Researcher: What is the target, and where does the antibody sit?

Modeller: It is YqgQ from Schleiferilactobacillus, possibly just one domain of it. The antibody Fv sits mainly on a helical surface that mixes hydrophobic and charged side chains. Every structure and binding outcome here comes from computation, not experiment.

Researcher: The target sequence is MPGDIKLRNLYDVQQLLEKFGILVHLGKRLWDIELMTIELEHVYTAGLLDAKIYVKARAVLRRERENELRQQPKNHESSEQQHGR

The starting Fv is VH: EVQLVESGGGLVRPGRSLRLSCTVSGFTFSDSWMSWVRQAPGKGLEWISFILNKAPFYTKEYAASVKGRFTISRDDSKNIAYLQMNSLKTEDTAVYYCTRSDNTASRRGSFGLLDVWGQGTTVTVSS VL: DIQMTQSPSSLSASVGDRVTITCRTSQDIDDELAWYQQKPGKAPKLLIFDASTLQTGVPSRFSGSGSGTVFTLTISSLQPEDFAAYYCQQYYDLRLTFGQGTRLEIK

Modelled complex:
């Protein structure tokens, strides 16, 4: 059914991209989000996605990226400082 | 401090043009999504246009009442959003607000939530 | 465009009253509805988003409910500062639309 796609979370955007044969599995959630953003842009610029769906999917990816960054900001830096000394 | 300050309002005759500016401070403008909303005297709110940031191609949309006459734009280097209003009509008389859409407040990634508003600039179109 | 119809258009109530404002939409918008408060001479202020989530800093006497095509804003115990206009707004479609507004007068 047209309009049945609910774009509420990362899984929904993954399902949207899978309809175009795009599978994103890089192994880190932040990396997946960033590549999904790039791939969504490609589908949109190719004229395969209407503006409403694109804007809603981008809003989800933006939210998910911000949430992921809040959960990770210091563990990577602390690990590198420890390895350096 | 988050601040949106509209300017460029005034009295103009029908058929003329006017450009409104919205100067932004207190947050990263280049990451933000922006709208214009107007309110005619004694009337309700009418959304006019939005513009997204660069990553989604500065995607724009307009209300039917202004499409073809108004153009939204932004200059991320100056932290300014614009509304170019051409072929003004008396029906365009209103207070014009610029607003920020804060999609990060929604757990669902919603756009179109107008969480920060300026105090408005008045446009009067009269002969 | 999605049409938004508020009821009532205006009402008067006393301090302490429970007040309910209804917003009806011309199509199913899931829960993509916000409520705004506008005091005279001021810009609107976001109260509620996603139909029922309170914006930070909004008093708990405000609540929202609904999904699909019928939504309500409730003020559980009306205060003098709640004299204002109230607007619903959908963001389901790219063309955002507002209800016509409800003017709440305090007796």
């Amino acid at each position: 059914m047209p309009g049945d796609i609910k774009l509420r979370n990362l899984y929904d955007v993954q399902q949207l991209l899978e309809k175009f044969g795009i599978l994103v599995h890089l192994g880190k959630r932040l990396w997946d989000i960033e590549l999904m953003t790039i791939e969504l842009e490609h589908v949109y610029t190719a004229g395969l996605l209407d503006a409403k769906i694109y804007v809603k999917a981008r809003a989800v990816l933006r939210r998910e990226r911000e949430n992921e960054l809040r959960q990770q900001p210091k563990n990577h830096e602390s690990s590198e400082q420890q390895h350096g000394r | 401090e988050v601040q949106l300050v509209e300017s460029g309002g005034g009295l103009v005759r029908p058929g003329r043009s006017l450009r409104l500016s919205c100067t932004v401070s207190g947050f990263t403008f280049s990451d933000s999504w922006m709208s214009w909303v107007r309110q005619a005297p004694g009337k309700g709110l009418e959304w006019i246009s939005f513009i997204l940031n660069k990553a989604p191609f500065y995607t724009k949309e307009y209300a039917a009442s202004v499409k073809g006459r108004f153009t939204i734009s932004r200059d991320d280097s100056k932290n300014i959003a614009y509304l170019q209003m051409n072929s003004l009509k008396t029906e365009d008389t209103a207070v014009y607000y610029c607003t920020r859409s804060d999609n990060t407040a929604s757990r669902r990634g919603s756009f179109g939530l107008l969480d920060v508003w300026g105090q408005g600039t008045t446009v009067t179109v009269s002969s | 465009d999605i049409q938004m119809t508020q009821s009532p258009s205006s009402l008067s109530a006393s301090v302490g009253d429970r007040v309910t404002i209804t917003c009806r939409t011309s199509q199913d918008i899931d829960d993509e509805l916000a409520w705004y408060q506008q005091k005279p001479g001021k810009a609107p202020k976001l109260l509620i988003f996603d139909a029922s989530t309170l914006q930070t800093g909004v008093p708990s006497r405000f609540s929202g409910s609904g999904s699909g095509t019928v939504f309500t804003l409730t003020i559980s115990s009306l205060q003098p500062e709640d004299f204002a206009a109230y607007y619903c707004q959908q963001y389901y479609d790219l063309r955002l639309t507002f209800g016509q507004g409800t003017r709440l007068e305090i007796k």

Modeller: Numbering runs sequentially along each chain, not by an antibody scheme. Binder residues carry HC or LC, for heavy or light chain, and unprefixed residues are the target's. Each round is compared with the template, the best design so far.

Researcher: I'm thinking about glutamate in place of HC Ala55, phenylalanine in place of HC Pro56, serine in place of HC Phe57 and glutamate in place of LC Asp93. Worth it?

Modeller: Probably, yes. A large gain in binding is predicted, and this becomes the template. In CDR-H2, HC Ala55 only grazed the target, whereas HC Glu55 forms a salt bridge and a backbone hydrogen bond with Arg58 and lies against Arg62. HC Pro56 touched Tyr54 and Arg58; HC Phe56 covers Val55, Arg58, Ala59 and Arg62. HC Ser57 trades a ring's packing for hydrogen bonds to Glu41 and Tyr54. LC position 93 still just brushes Lys52. The pose shifts, and HC Asp31 and HC Trp33 lose their contacts. Better-matched CDR-H2 chemistry probably explains the gain, though no substitution is isolated.

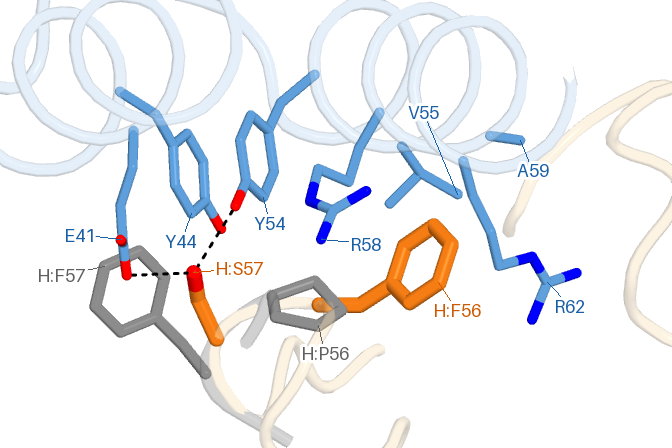
HC Phe56 and HC Ser57 near Glu41, Tyr54, Val55 and Arg58, with old side chains gray, new ones orange and target residues blue. These views use one predicted model apiece and draw its polar contacts as dashes; the discussion ignores those that don't recur across predictions.

Researcher: In the model, do proline in place of HC Glu55, phenylalanine in place of HC Arg107, alanine in place of HC Gly109 and valine in place of LC Glu93 tighten or loosen the complex?

Modeller: They loosen the modelled complex greatly, leaving no reliable placement to inspect. Proline cannot keep the salt bridge to Arg58 and constrains the backbone, which may matter more than the other changes, all at marginal contacts.

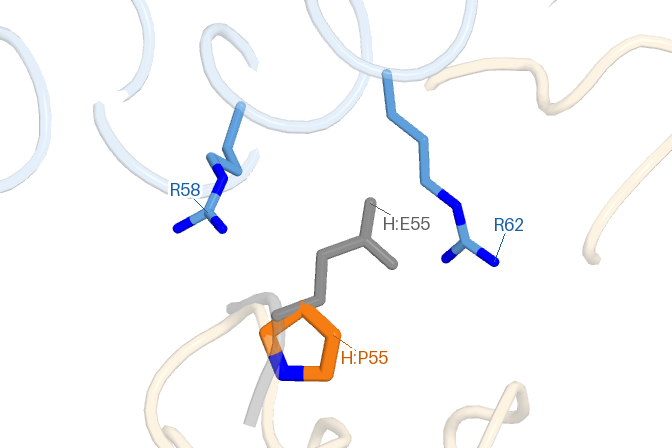
Proline in place of HC Glu55, with Arg58 and Arg62.

Researcher: Assess whether tryptophan in place of HC Glu55 and aspartate in place of HC Arg108 damage binding.

Modeller: They do; predicted binding suffers. In a shifted pose, HC Trp55 still hydrogen-bonds to Arg58 and reaches Thr37 and Leu61, but the salt bridge is gone. HC position 108 loses its faint touch on Arg63. Extra packing may be a poor exchange for charge pairing here.

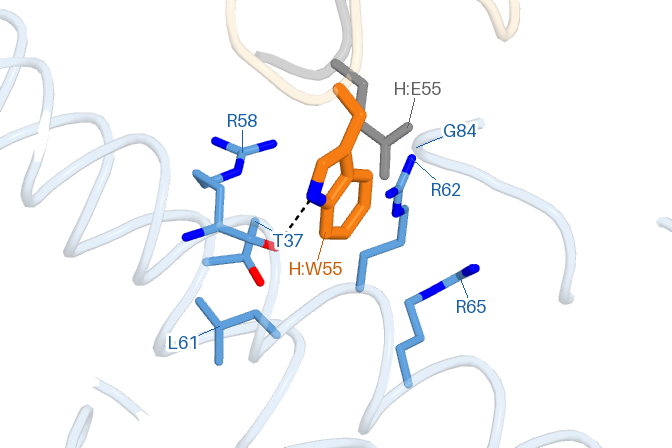
Tryptophan in place of HC Glu55, with Thr37, Arg58, Leu61 and Arg62.

Researcher: Is it worth trying glycine in place of LC Tyr92 and phenylalanine in place of LC Leu94?

Modeller: Probably not; binding is predicted to fall sharply. In CDR-L3, LC Phe94 meets Ala51, Lys52 and Val55, just as leucine did. LC Gly92 gains a backbone hydrogen bond to Lys52, which tyrosine only skimmed. These contacts don't explain the loss, though the pose moves.

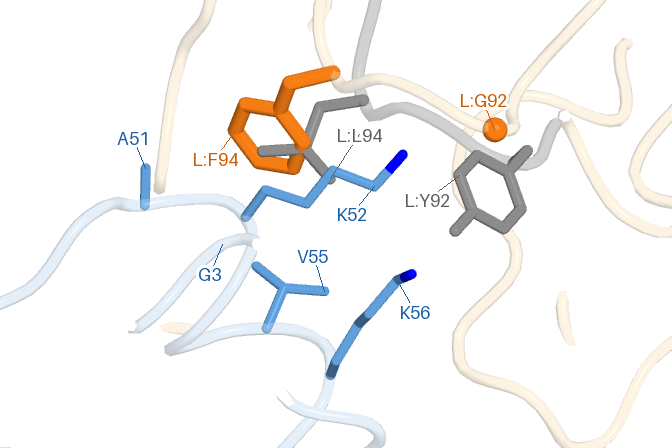
LC Gly92 and LC Phe94 substitutions, with Ala51, Lys52 and Val55.

Researcher: Is the complex tighter or looser with tyrosine in place of HC Phe56, glutamine in place of HC Gly109, isoleucine in place of LC Tyr92 and phenylalanine in place of LC Leu94?

Modeller: Much looser, in the model. The binder shifts, HC Tyr56 drops phenylalanine's contact with Arg62, and HC Gln109 finds no steady partner. The LC contacts repeat those of the previous round. Both variants share LC Phe94, making its bulk a suspect.

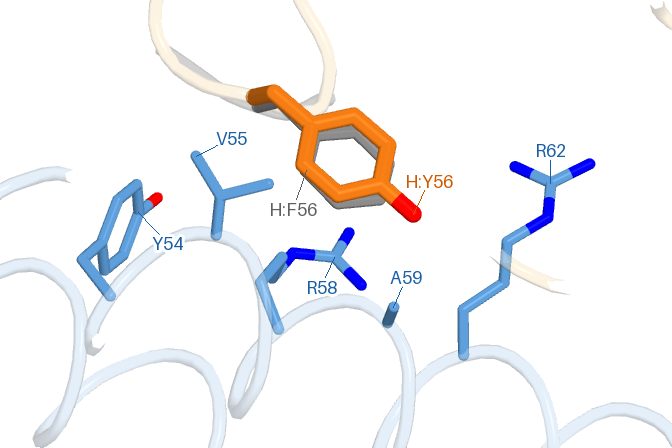
Tyrosine in place of HC Phe56, with Val55, Arg58, Ala59 and Arg62.

Researcher: Assess whether binding is harmed by isoleucine in place of HC Phe56, tyrosine in place of HC Ser57, tyrosine in place of HC Gly109 and glutamine in place of LC Tyr92.

Modeller: It is; predicted binding suffers badly, and no trustworthy pose emerges. Replacing both the ring over Val55 and the small hydroxyl side chain beside Glu41 plausibly disrupts the CDR-H2 fit.

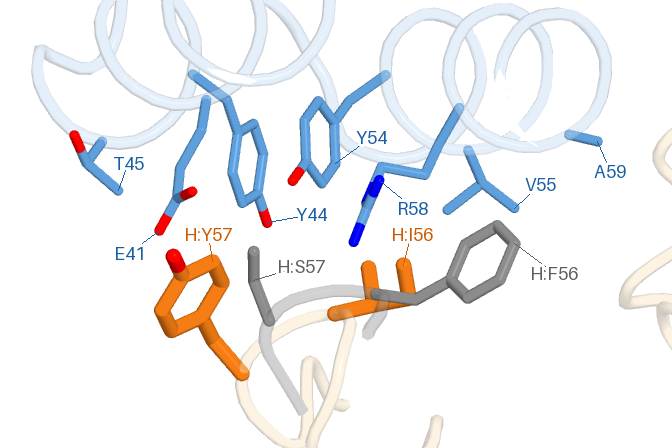
HC Ile56 and HC Tyr57 substitutions, with Glu41, Tyr54, Val55 and Arg58.

Researcher: What about alanine in place of HC Leu113 and glutamine in place of LC Tyr92? Worth it?

Modeller: Probably, yes. A gain is predicted, and both enter the template. The contacts don't say why. HC position 113 has no steady contact either way, LC Gln92 skims Lys52 and Lys56 as tyrosine did, and HC Phe111 leaves Val55. The pose changes, so smaller side chains may let the loops settle differently.

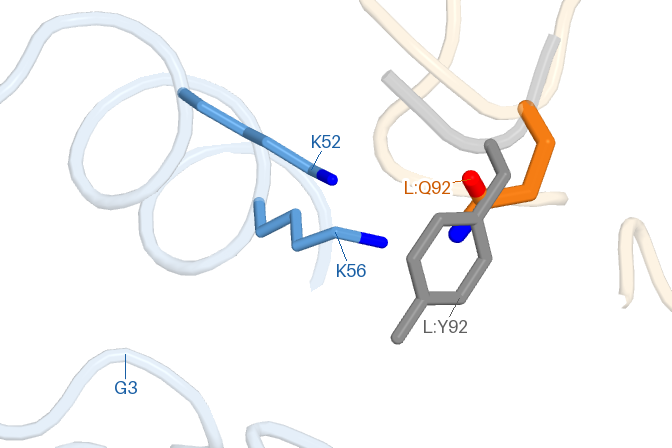
Glutamine in place of LC Tyr92, with Lys52 and Lys56.

Researcher: Do methionine in place of HC Phe56 and arginine in place of HC Ser57 tighten or loosen the complex?

Modeller: They loosen it greatly in the prediction. HC Met56 slides from Arg58, Ala59 and Arg62 toward Tyr44, Ala51 and Tyr54. HC Arg57 rests against Tyr44 without serine's hydrogen bonds, and HC Glu55 loses its backbone bond to Arg58. New contacts elsewhere apparently cannot make up for the displaced loop.

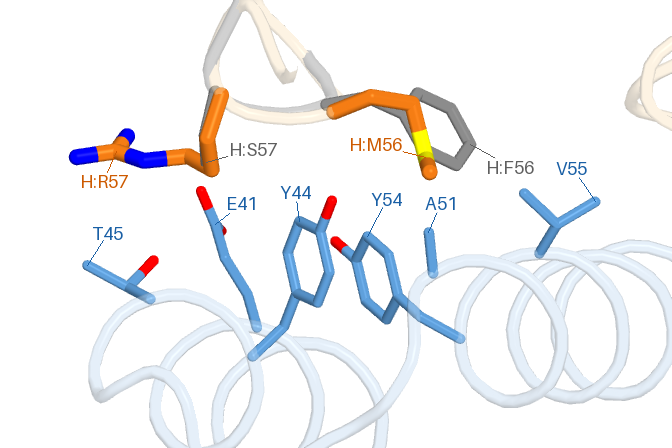
HC Met56 and HC Arg57 substitutions near Tyr44, Tyr54 and Val55, with the old binder laid onto the new pose.

Researcher: Assess whether isoleucine in place of HC Gly109 and tryptophan in place of LC Leu94 damage binding.

Modeller: They do, severely, in the model. HC Ile109 presses against Val55, Lys56 and Ala59, which glycine only grazed, and LC Trp94 adds Val55 to leucine's Ala51 and Lys52. However, HC Thr59 loses a hydrogen bond to Tyr44. The added bulk may crowd the helix.

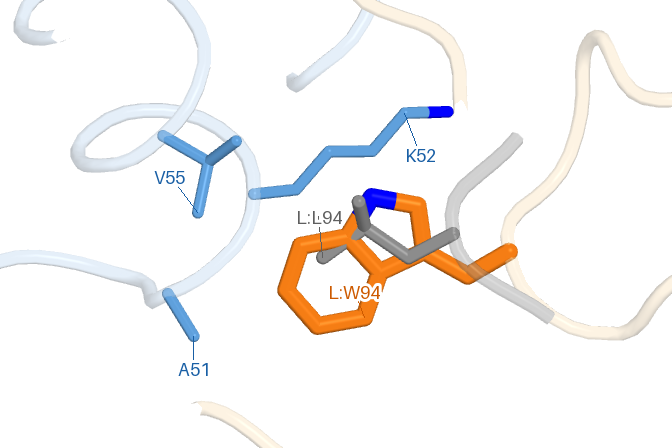
Tryptophan in place of LC Leu94, with Ala51, Lys52 and Val55.

Researcher: I'm considering proline in place of HC Gly109 and glutamine in place of LC Leu94. Worth it?

Modeller: Not for binding; little change is expected, so the template stays. HC Pro109 settles against Lys56, Ala59 and Val60, and HC Phe111 gains Lys52 and Val55. LC Gln94 gives up Ala51 but hydrogen-bonds to Asp50. Gains and losses may cancel.

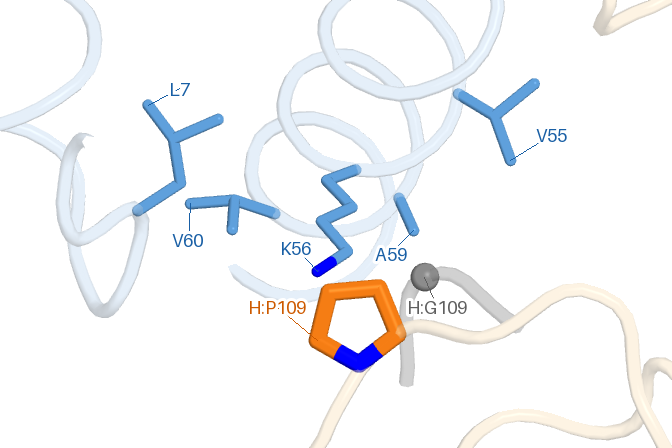
Proline in place of HC Gly109, with Lys56, Ala59 and Val60.

Researcher: Does the complex tighten or loosen with tryptophan in place of HC Phe56, alanine in place of HC Thr59, serine in place of HC Gly109 and asparagine in place of LC Leu94?

Modeller: The modelled complex loosens greatly. HC Trp56 misses Arg62, HC Ala59 cannot keep threonine's hydrogen bond to Tyr44, and HC Ser109 makes no steady contact. LC Asn94 bonds to the Ala51 backbone, but the pose shifts and HC Glu55 loses its Arg58 salt bridge, probably a costly loss.

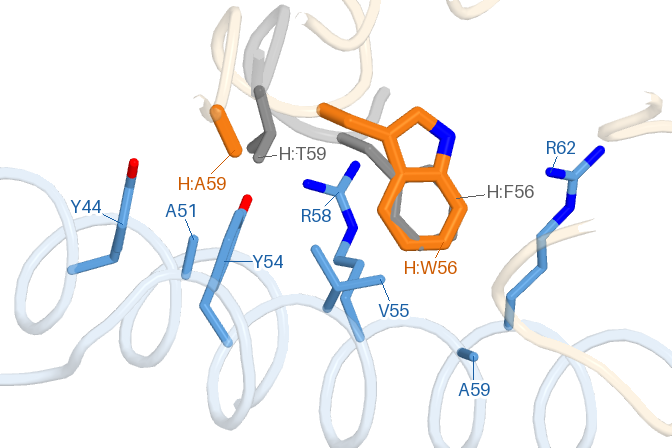
HC Trp56 and HC Ala59 substitutions, with Tyr44, Val55, Arg58 and Arg62.

Researcher: Assess whether proline in place of HC Ser106 and leucine in place of HC Phe111 damage binding.

Modeller: They don't; predicted binding improves, and both join the template. HC Pro106 lies against Arg62, which serine only brushed, and may stiffen CDR-H3. HC position 111 has no steady contact before or after. HC Trp33 takes over from HC Thr59 against Val55. Either substitution could be responsible.

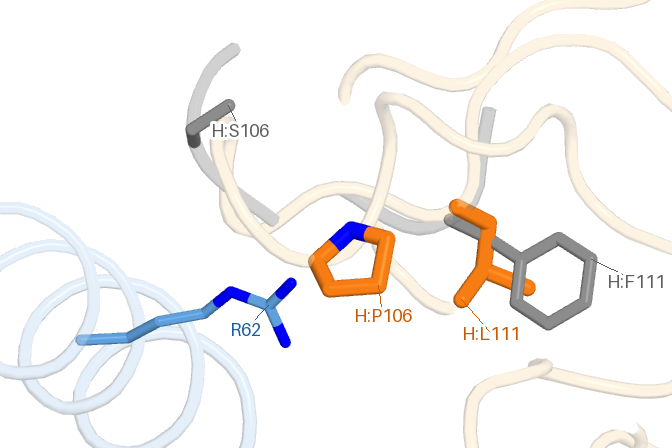
HC Pro106 and HC Leu111 substitutions, with Arg62 and the old binder laid onto the new pose.

Researcher: Would arginine in place of HC Glu55 and tyrosine in place of HC Arg108 be worthwhile?

Modeller: Probably not; a steep fall is predicted, with no dependable pose. HC Arg108 was peripheral, but HC Glu55 now pairs with both Arg58 and Arg62. A positive charge there would probably be repelled.

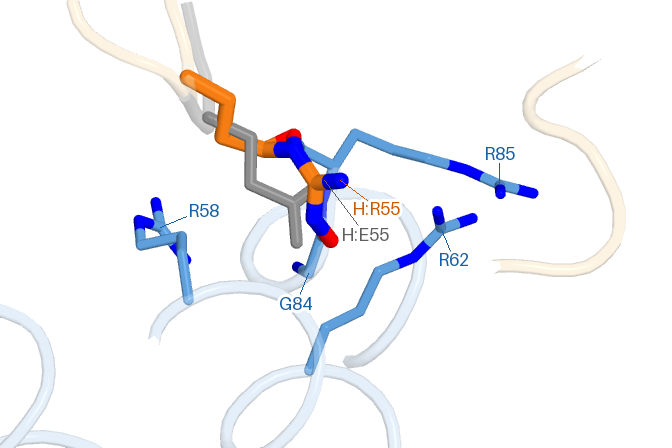
Arginine in place of HC Glu55, with Arg58 and Arg62.

Researcher: Do isoleucine in place of HC Leu52 and leucine in place of HC Ser110 tighten or loosen the complex?

Modeller: They loosen it greatly in the model. HC Ile52 keeps leucine's contact with Val55, while HC Leu110 loses serine's light touch on Lys56. HC Arg107 also loses its salt bridge to Glu66, suggesting a disturbed CDR-H3, though the contacts explain the drop only partly.

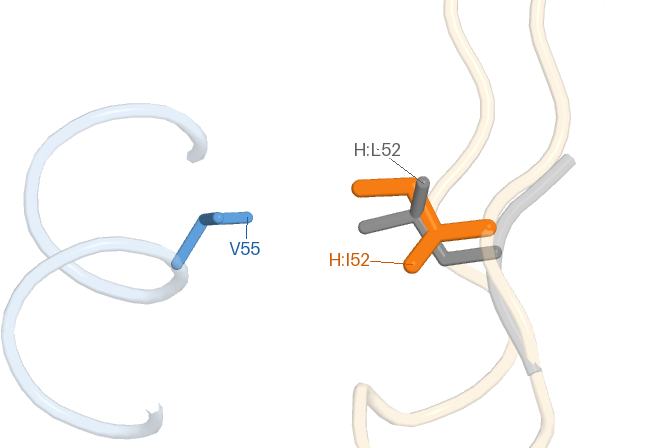
Isoleucine in place of HC Leu52, with Val55.

Researcher: Assess whether binding is damaged by asparagine in place of HC Phe56, arginine in place of HC Ser57, tyrosine in place of HC Arg107 and glycine in place of HC Ser110.

Modeller: It is; predicted binding suffers heavily, and the placement is uncertain. The ring over Val55, the serine bonded to Glu41 and Tyr54, and the charge paired with Glu66 all go together, so none can be singled out.

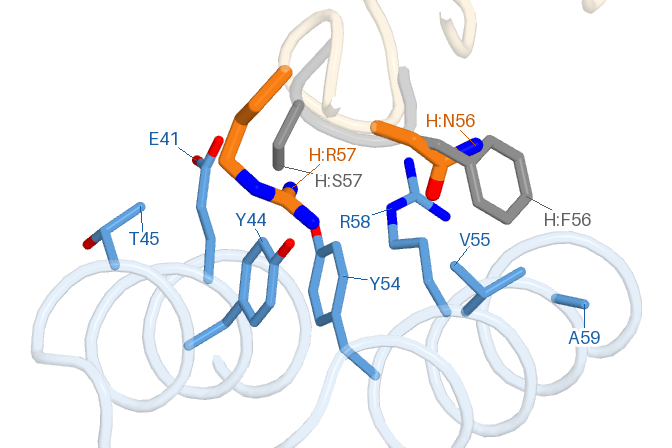
HC Asn56 and HC Arg57 substitutions near Glu41, Tyr54 and Val55, with the variant laid onto the earlier design's pose.

Researcher: I'm thinking about phenylalanine in place of HC Ser57 and serine in place of LC Leu94. Worth it?

Modeller: Probably not; binding is predicted to fall. The restored HC Phe57 lies against Glu41, Tyr44, Thr45 and Tyr54 but cannot make serine's hydrogen bonds. LC Ser94 trades packing for bonds to Asp50 and the Lys52 backbone. As the pose shifts, HC Leu52 leaves Val55 and HC Phe56 leaves Ala59, so the ring may be levering the loop aside.

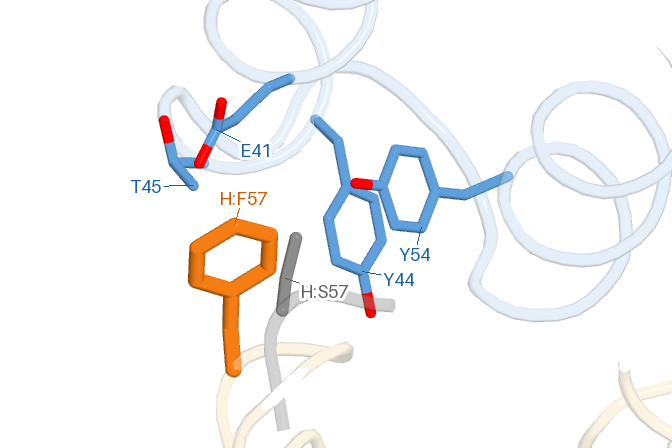
Phenylalanine in place of HC Ser57, with Glu41, Tyr44, Thr45 and Tyr54.

Researcher: Which design is best overall?

Modeller: The template carrying HC Glu55, HC Phe56, HC Ser57, HC Pro106, HC Leu111, HC Ala113, LC Gln92 and LC Glu93. It is predicted to bind far better than the start, with a confidently modelled interface. Its sequence is VH: EVQLVESGGGLVRPGRSLRLSCTVSGFTFSDSWMSWVRQAPGKGLEWISFILNKEFSYTKEYAASVKGRFTISRDDSKNIAYLQMNSLKTEDTAVYYCTRSDNTAPRRGSLGALDVWGQGTTVTVSS VL: DIQMTQSPSSLSASVGDRVTITCRTSQDIDDELAWYQQKPGKAPKLLIFDASTLQTGVPSRFSGSGSGTVFTLTISSLQPEDFAAYYCQQYQELRLTFGQGTRLEIK

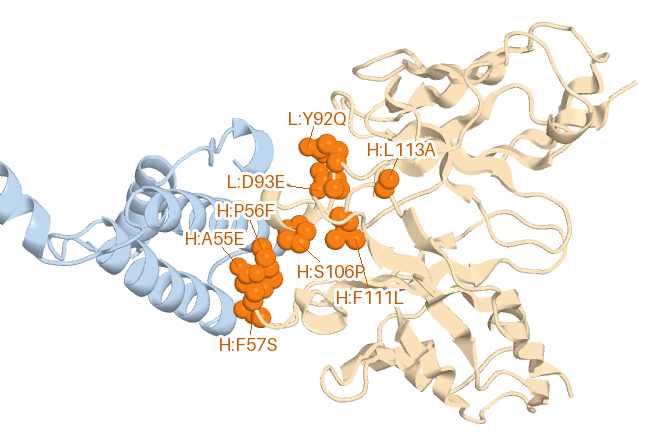
The final complex, with the target pale blue, the binder pale orange and side chains that differ from the start as orange spheres.

Researcher: What does this target want from a binder?

Modeller: The predictions favor an acid at HC position 55 facing Arg58 and Arg62, phenylalanine at HC 56 over Val55 and Ala59, and a small hydrogen-bonding residue at HC 57 for Glu41 and Tyr54. Hydrophobic HC Trp33 and HC Leu52 also cover Val55. In CDR-H3, HC Pro106 meets Arg62 and HC Arg107 pairs with Glu66. At Lys52, LC Glu93 supplies a salt bridge, LC Gln92 a backbone hydrogen bond and LC Leu94 packing.

They disfavor removing or reversing the charge at HC 55, bulk at HC 57 or HC 109, and aromatic rings at LC 94. Since substitutions always came in groups, each of these preferences is an inference.